# Mutations in a minibinder against a Eubacterium helix-turn-helix protein

The target was a DNA-binding helix-turn-helix protein from Eubacterium, possibly a single domain of it, and the binder was a helical miniprotein of 91 residues.

Target sequence: MNKEPETFNSLEQIKKICKEQGISVYKLSKESGIPYSSLNNMFNRNTDPSLSTLTKICYGLNISLSDFFSPAPSNVLLLNDEDREFMQLYNLLPKTKKQRLRAYLDGLVDDERSR

Starting binder: PSREKLLELLERVKRIIEEAFEQGKIDEMLFNDMMEDAEELEEKVRRRPRISRKLRNEMLKFFKAVMQVLESYGADDLYEEAKEVLEEFLQ

Modelled complex:
């Protein structure tokens, strides 16, 4: 048996998600409720977070714990600011206008597929 | 506190953040993030007919986060100024 099993690198995954979302240590601290110095020290000293800390980090990143551990890259594709703004506008639409927008988008997608 | 007081507190924090940046205590990325938060809160305070509990909690988180950043970088005078803002907010 090898000395240690391969371990999931939680800190590297956190850094990757933060970079993809454009979220600073400051914003993560604010959204997670973890003190800024604690997060800053974790990143600077490469300290693995406890499960309790990881749960708070995932909350601050707006992802589930299961998404965090998923091997699929799609679980780390959170909406950037532009896409988040689009979803906010979409959610304000009444149902009938949502349906019209969806039909329009379907047509645009079909045009791209025909090329 | 009243809408006008909340806007005054946000303006004071924005000046504190600007001073921290001018002193080199925080870098440009951190400065921009904190200023974006302040401006978003100002917009919400100006636009909403009532200052909800949710908005007050967002402001509380923001004021605390600013204090923690200032403390982390040893900006003691600015930390005390931000602490006064938080104390007035909680009144």
């Amino acid at each position: 048996m090898n000395k240690e099993p391969e371990t999931f690198n939680s800190l590297e995954q956190i850094k990757k998600i933060c970079k993809e979302q454009g979220i600073s240590v400051y914003k993560l601290s604010k959204e997670s409720g973890i003190p800024y110095s604690s997060l800053n020290n974790m990143f600077n000293r490469n300290t693995d977070p406890s499960l309790s800390t990881l749960t708070k980090i995932c909350y601050g990143l707006n992802i589930s714990l299961s998404d965090f551990f998923s091997p699929a890259p799609s679980n780390v594709l959170l909406l950037n600011d532009e896409d988040r703004e689009f979803m906010q506008l979409y959610n304000l639409l009444p149902k009938t206008k949502k349906q019209r927008l969806r039909a329009y988008l379907d047509g645009l997608v079909d045009d791209e597929r025909s090329r | 506190p009243s809408r006008e007081k909340l806007l005054e507190l946000l303006e004071r924090v924005k000046r504190i953040i600007e001073e921290a940046f001018e002193q080199g205590k925080i870098d440009e990325m951190l400065f921009n993030d904190m200023m974006e938060d302040a401006e978003e809160l100002e917009e919400k305070v100006r636009r909403r007919p009532r200052i909800s509990r949710k908005l007050r909690n967002e402001m509380l988180k923001f004021f605390k986060a600013v204090m923690q950043v200032l403390e982390s970088y040893g900006a003691d005078d600015l930390y005390e100024e931000a602490k006064e803002v938080l104390e007035e907010f909680l009144q």

The site comprised target residues C18, V25, Y26, K27, S29, K30, Y36, S37 and N40 in helices, and G22, I23, S24 and P35 in loops. The starting binder faced it with helices 2 and 3. All structures and effects described here were computed rather than measured. Each mutant was compared with the baseline, the best design up to that point.

## E36->Q

The predicted affinity of E36->Q came out about even with the baseline, which was retained. Binder E36, in helix 2, only grazed target K27, and glutamine made no lasting contact, suggesting that this charge contributed little.

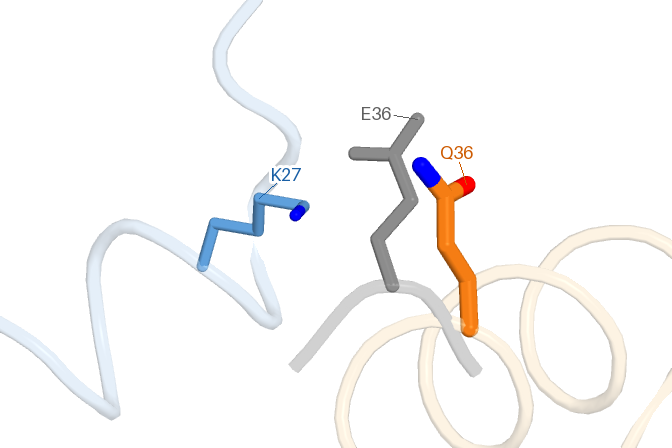
E36->Q beside target K27, with the old side chain gray, the new one orange and target residues blue. In every panel, a dashed line is a polar contact in that particular model; some don't hold up in repeat predictions, and the text doesn't count them.

## K61->Y/A65->Y

With K61->Y/A65->Y in helix 3, predicted binding declined sharply, and the pair was dropped. Binder A65 had rested against target Y26 and K30, while K61 brushed target K30 and E31. The mutant could not be placed reliably; two bulky rings may have crowded the interface.

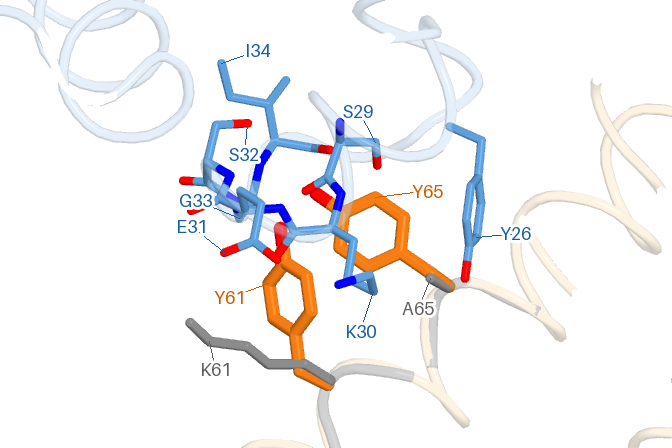
K61->Y/A65->Y laid onto the earlier pose, near target Y26, K30 and E31.

## I16->L

The computed verdict on I16->L was improved binding, and it became the baseline. Neither side chain at this helix 1 position held a contact with the target, but binder K61 gained a salt bridge to target E31. Any benefit was presumably indirect, perhaps through altered packing within the binder.

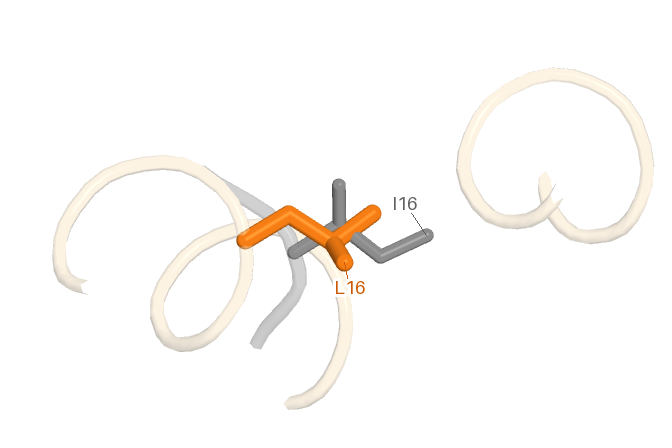
I16->L, with no target residue close enough to be drawn.

## Q68->E

In predicted binding, Q68->E was impaired, and it was set aside. Binder Q68, in helix 3, lay against target P35 and hydrogen-bonded to the backbone of target Y36. Glutamate kept the packing but lost the bond, which may explain the decline in this setting.

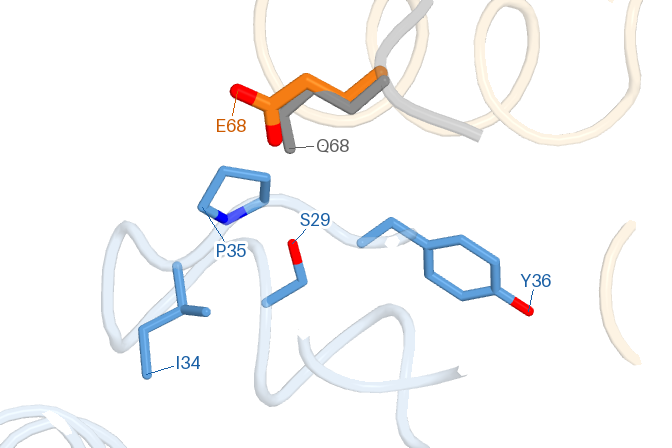
Q68->E with target P35 and Y36.

## Q68->D

The modelled affinity of Q68->D came out behind, leaving the baseline in place. Aspartate bonded to the backbone of target Y36 and S37 but left P35. Binder D33, K61 and A65 also lost contacts with target K27, E31 and Y26, respectively. The shorter side chain may have reached its partners only by shifting the binder.

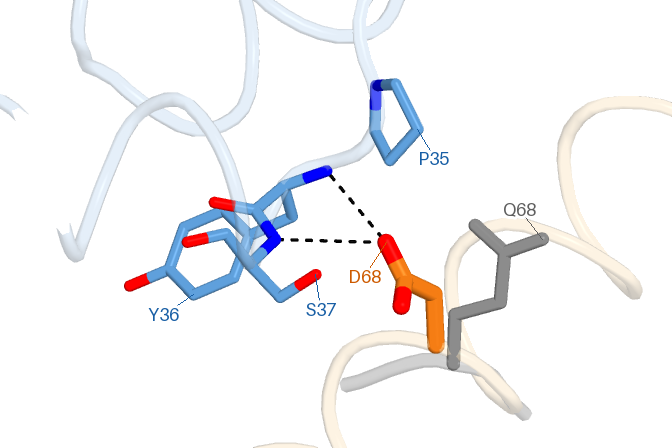
Q68->D with target P35, Y36 and S37, the old binder laid onto the new pose.

## D33->Y/D37->Y/K61->Q

Introducing D33->Y/D37->Y/K61->Q brought a steep decline in predicted binding, and the set was discarded. In helix 2, binder D33 had hydrogen-bonded to target S24, while D37 bonded to target Y26 and formed salt bridges with K27 and K30. Binder K61 had paired with target E31. No dependable pose emerged. Removing acids opposite lysines was a plausible cause, though no mutation was isolated.

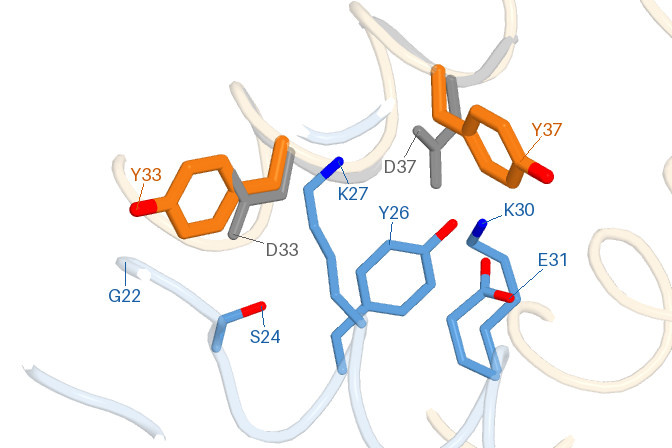
D33->Y/D37->Y laid onto the earlier pose, near target S24, Y26, K27 and K30.

## M34->F

For M34->F, the verdict was much worse predicted binding, and methionine stayed. Binder M34, in helix 2, had packed against target Y26, whereas the mutant had no credible docking position. A rigid ring probably could not fit where the flexible methionine did.

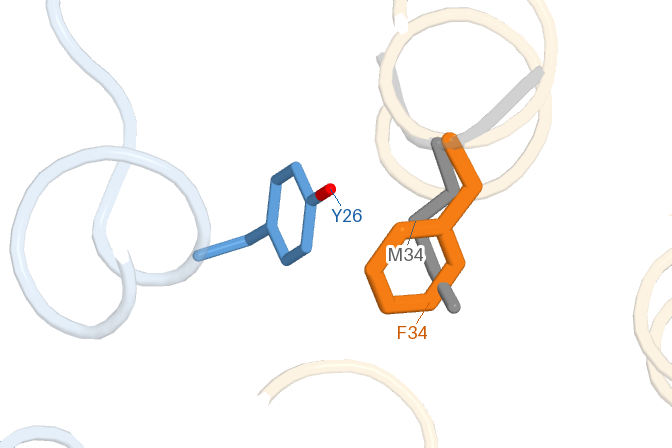
M34->F laid onto the earlier pose, beside target Y26.

## K25->L/L30->D/S72->T

Binding was predicted to be greatly improved for K25->L/L30->D/S72->T, which became the baseline. In helix 2, binder L30 had simply leaned on target Y26. Aspartate hydrogen-bonded to the backbone of target V25 and Y26 and to Y36, and packed against both tyrosines. A short carboxylate is well suited to accepting bonds from backbone amides.

In helix 3, binder T72 reached target S37 as well as Y36, while loop position 25 remained out of contact. Binder M29 settled against target G22, I23 and S24, although K61 lost its salt bridge and Q68 left target P35. The new bonds made D30 a likely contributor, but the three mutations were not separated.

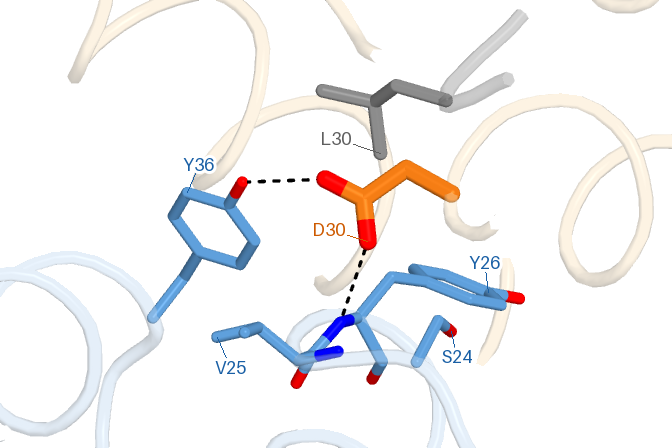
L30->D with target S24, V25, Y26 and Y36.

## D33->R/K61->E

The predicted affinity of D33->R/K61->E fell far behind, and the baseline stood. Binder D33 had bonded to target S24, including its backbone, and packed against Y26 and K27; binder K61 had touched target K30. The mutant's placement was uncertain. Arginine may have broken the bonds to S24 while bringing positive charge near the target lysines.

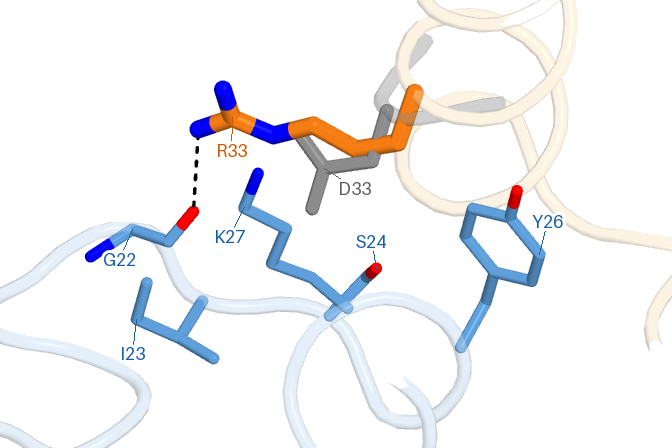
D33->R with target S24, Y26 and K27.

## K61->E/A65->L

The change K61->E/A65->L improved predicted binding and was carried forward as the baseline. Binder L65 packed against target Y26 and K30, as alanine had, possibly filling the space more fully. Binder E61 made no persistent contact, and D33 lost its packing and backbone bond with target S24. Neither mutation could be credited alone, but the tolerance of E61 implicated R33 in the preceding mutant.

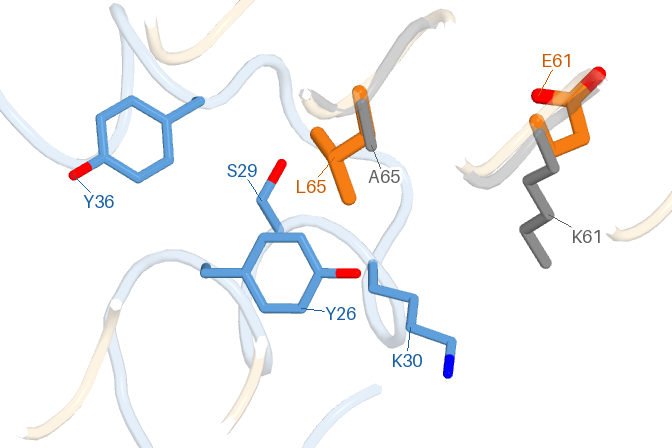
K61->E/A65->L with target Y26 and K30, the old binder laid onto the new pose.

## M29->T/M34->Y

The computed verdict on M29->T/M34->Y was far weaker binding, and neither mutation was kept. In helix 2, binder M29 had covered target G22, I23 and S24, and M34 had met target Y26. No reliable complex was obtained. The result echoed M34->F, suggesting again that a ring fitted poorly there, though threonine may also have contributed.

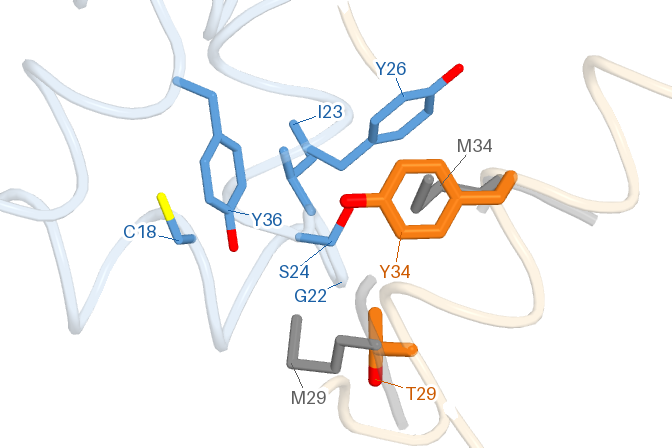
M29->T/M34->Y with target G22, I23, S24 and Y26.

## G24->R

In predicted binding, G24->R was essentially unchanged, and glycine was retained. This binder loop position had no stable contact with the target before or after, which probably left room for a long, charged side chain.

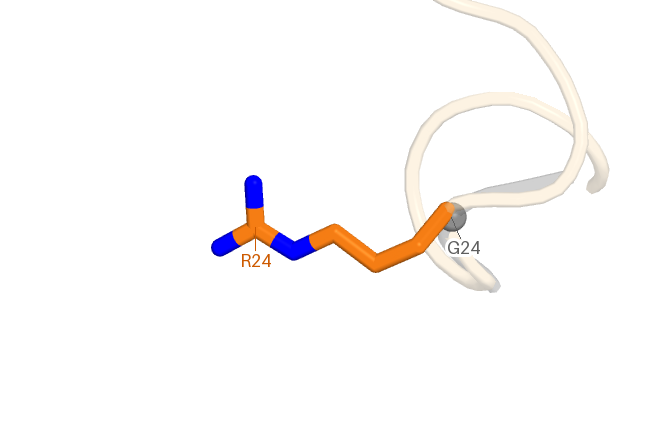
G24->R, with no target residue near enough to be shown.

## D30->M/T72->S/D77->E

The modelled affinity of D30->M/T72->S/D77->E came out far behind, so the set was rejected. Binder M30 packed against target S24, V25, Y26 and Y36 but made none of the aspartate's hydrogen bonds. Binder S72 touched only target Y36, giving up S37 and N40, and binder Y73 lost its bond to N40. Position 77, in helix 4, stayed clear of the target. Added packing apparently could not offset these losses.

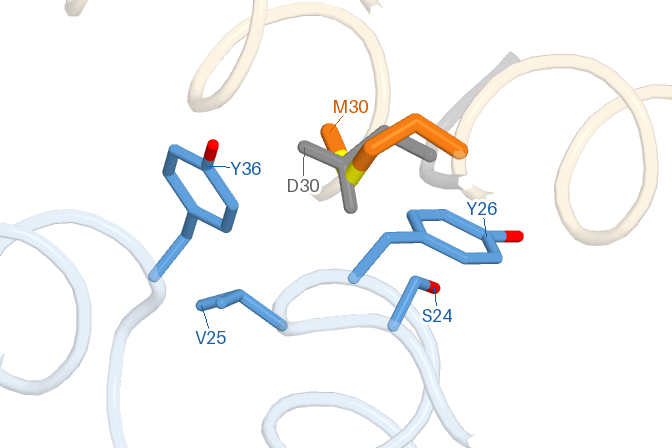
D30->M with target S24, V25, Y26 and Y36.

## D30->P/L65->A

Making D30->P/L65->A caused a large decline in predicted binding, and both were dropped. No trustworthy pose remained. Proline could not supply binder D30's bonds to target V25, Y26 and Y36, and may have distorted helix 2. Alanine at binder position 65 had earlier packed against target Y26 and K30, making proline the likelier cause.

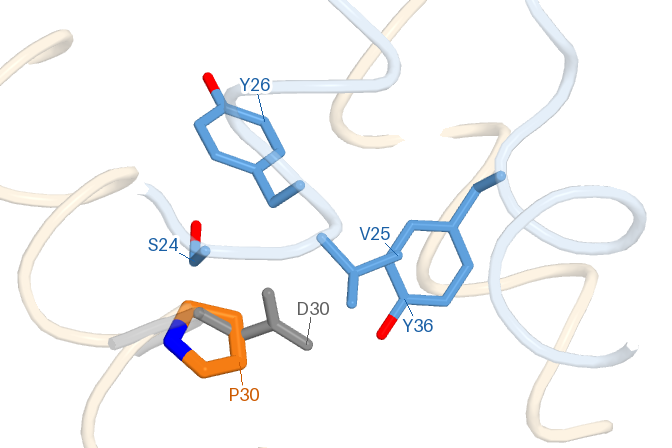
D30->P with target S24, V25, Y26 and Y36.

## Q68->E

On the current baseline, the verdict on Q68->E was roughly steady predicted binding, and glutamine stayed. This time binder E68 preserved the bond to the backbone of target Y36 and added packing against P35 and Y36. The mutation's effect thus appeared to depend on the surrounding interface.

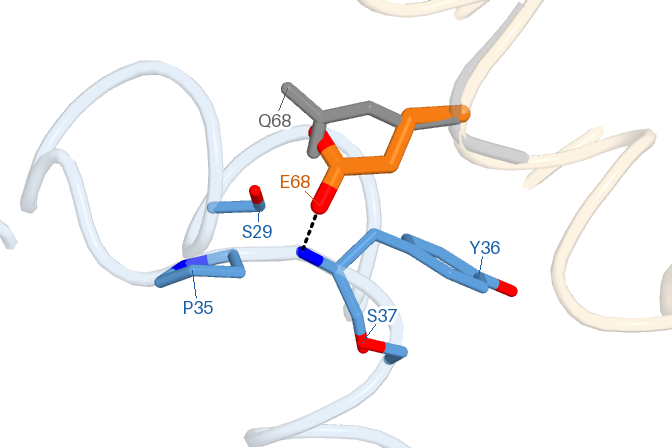
Q68->E with target P35, Y36 and S37.

## D30->H/D37->N

Predicted binding was severely impaired for D30->H/D37->N, which was not adopted. Binder H30 still bonded to target Y36, but no longer to the backbone of V25 and Y26. Binder N37 kept its bond to target Y26 but, being neutral, lost the salt bridge to K30. Binder T72 also left target S37 and N40. Either missing carboxylate could have been responsible.

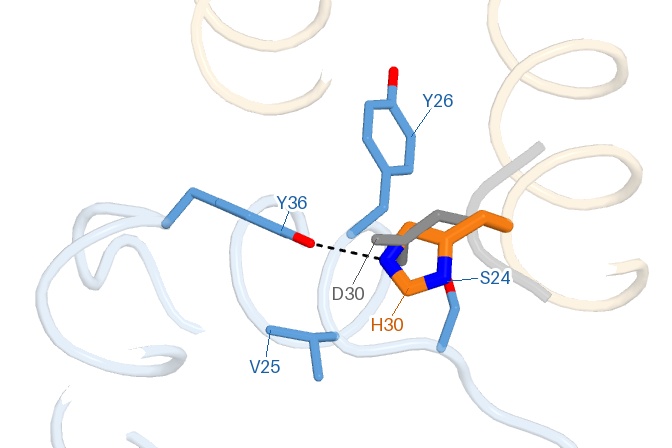
D30->H with target S24, V25, Y26 and Y36.

## E40->T/Q68->E/Y73->N

The predicted affinity of E40->T/Q68->E/Y73->N came out about even, and the baseline remained. In helix 3, binder N73 kept the bond to target Y36 but lost the tyrosine's packing there and its bond to N40. Binder E68 bonded to the backbone of target Y36 and S37, and D33 regained contacts with target S24, so gains may have balanced losses. Binder position 40, in helix 2, made no lasting contact.

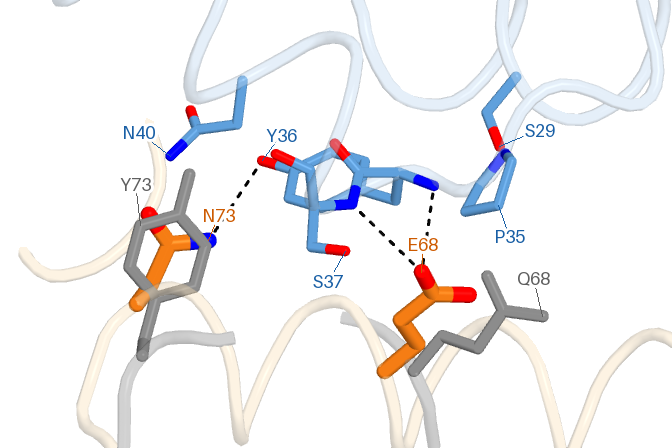
Q68->E/Y73->N with target P35, Y36, S37 and N40.

## D30->N/V66->S

With D30->N/V66->S, predicted binding declined, and the pair was left out. Binder N30 kept the aspartate's hydrogen bonds but lost its packing against target Y36, and T72 left target S37. A neutral amide may accept backbone bonds less strongly than a carboxylate. However, binder position 66, in helix 3, could have acted through the fold despite making no steady target contact.

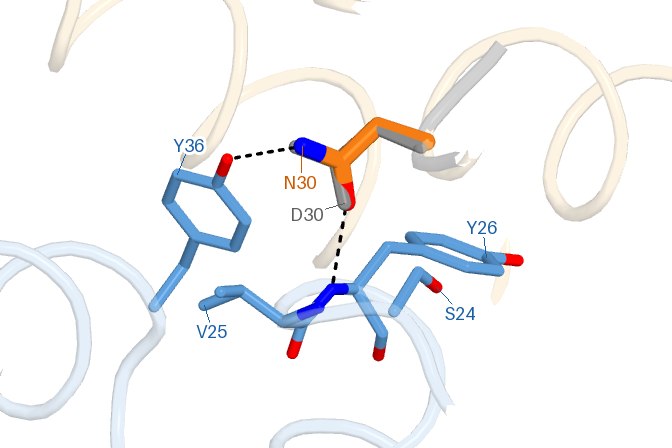
D30->N with target S24, V25, Y26 and Y36.

## E19->A/M29->D/Q68->E

The computed verdict on E19->A/M29->D/Q68->E was little change in binding, and the baseline was kept. Binder D29 touched only target S24, giving up G22 and I23, while E68 again bonded to the backbone of target Y36. Binder position 19, in helix 1, stayed off the target. The methionine's wider contact therefore seemed dispensable here.

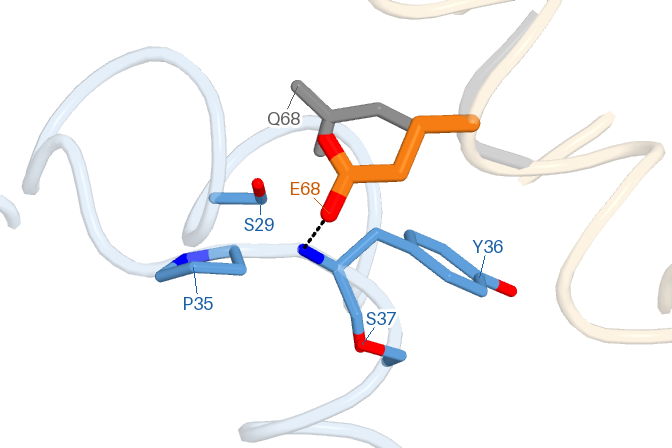
Q68->E with target P35, Y36 and S37.

## The final design

The best design carried I16->L/K25->L/L30->D/K61->E/A65->L/S72->T. It was predicted to bind far better than the starting binder, with a confidently modelled interface.

Final binder: PSREKLLELLERVKRLIEEAFEQGLIDEMDFNDMMEDAEELEEKVRRRPRISRKLRNEMLEFFKLVMQVLETYGADDLYEEAKEVLEEFLQ

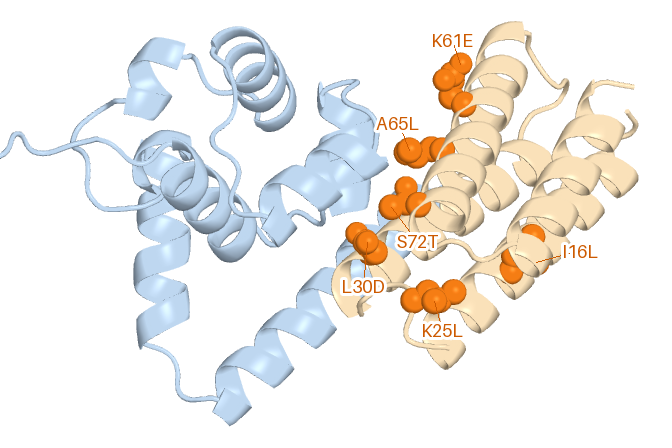
The final complex, with the target pale blue, the binder pale orange and side chains that differ from the start as orange spheres.

## What the target wants from a binder

The predictions favored a binder built around target Y26 and Y36, with three aspartates along helix 2. Binder D30 bonded to the backbone of target V25 and Y26 and to Y36, D33 bonded to target S24, and D37 bonded to target Y26 and paired with K30. Every mutant that replaced one of these aspartates fared worse in the models, although each carried other mutations too.

Around them, the models favored nonaromatic, hydrophobic side chains at binder M34 and L65 against target Y26, with V69, never varied, against target Y36. Binder T72 spanned target Y36, S37 and N40. Binder position 68 suited glutamine, or glutamate in the later interface, bonded to the backbone of target Y36. Positions 29 and 73 accepted smaller polar residues, at least alongside other mutations.

The predictions argued against aromatic rings at binder position 34 and, less certainly, against tyrosines at 61 and 65, arginine at 33 and proline at 30. Aspartate at 68 was also disfavored on the one baseline where it was tried.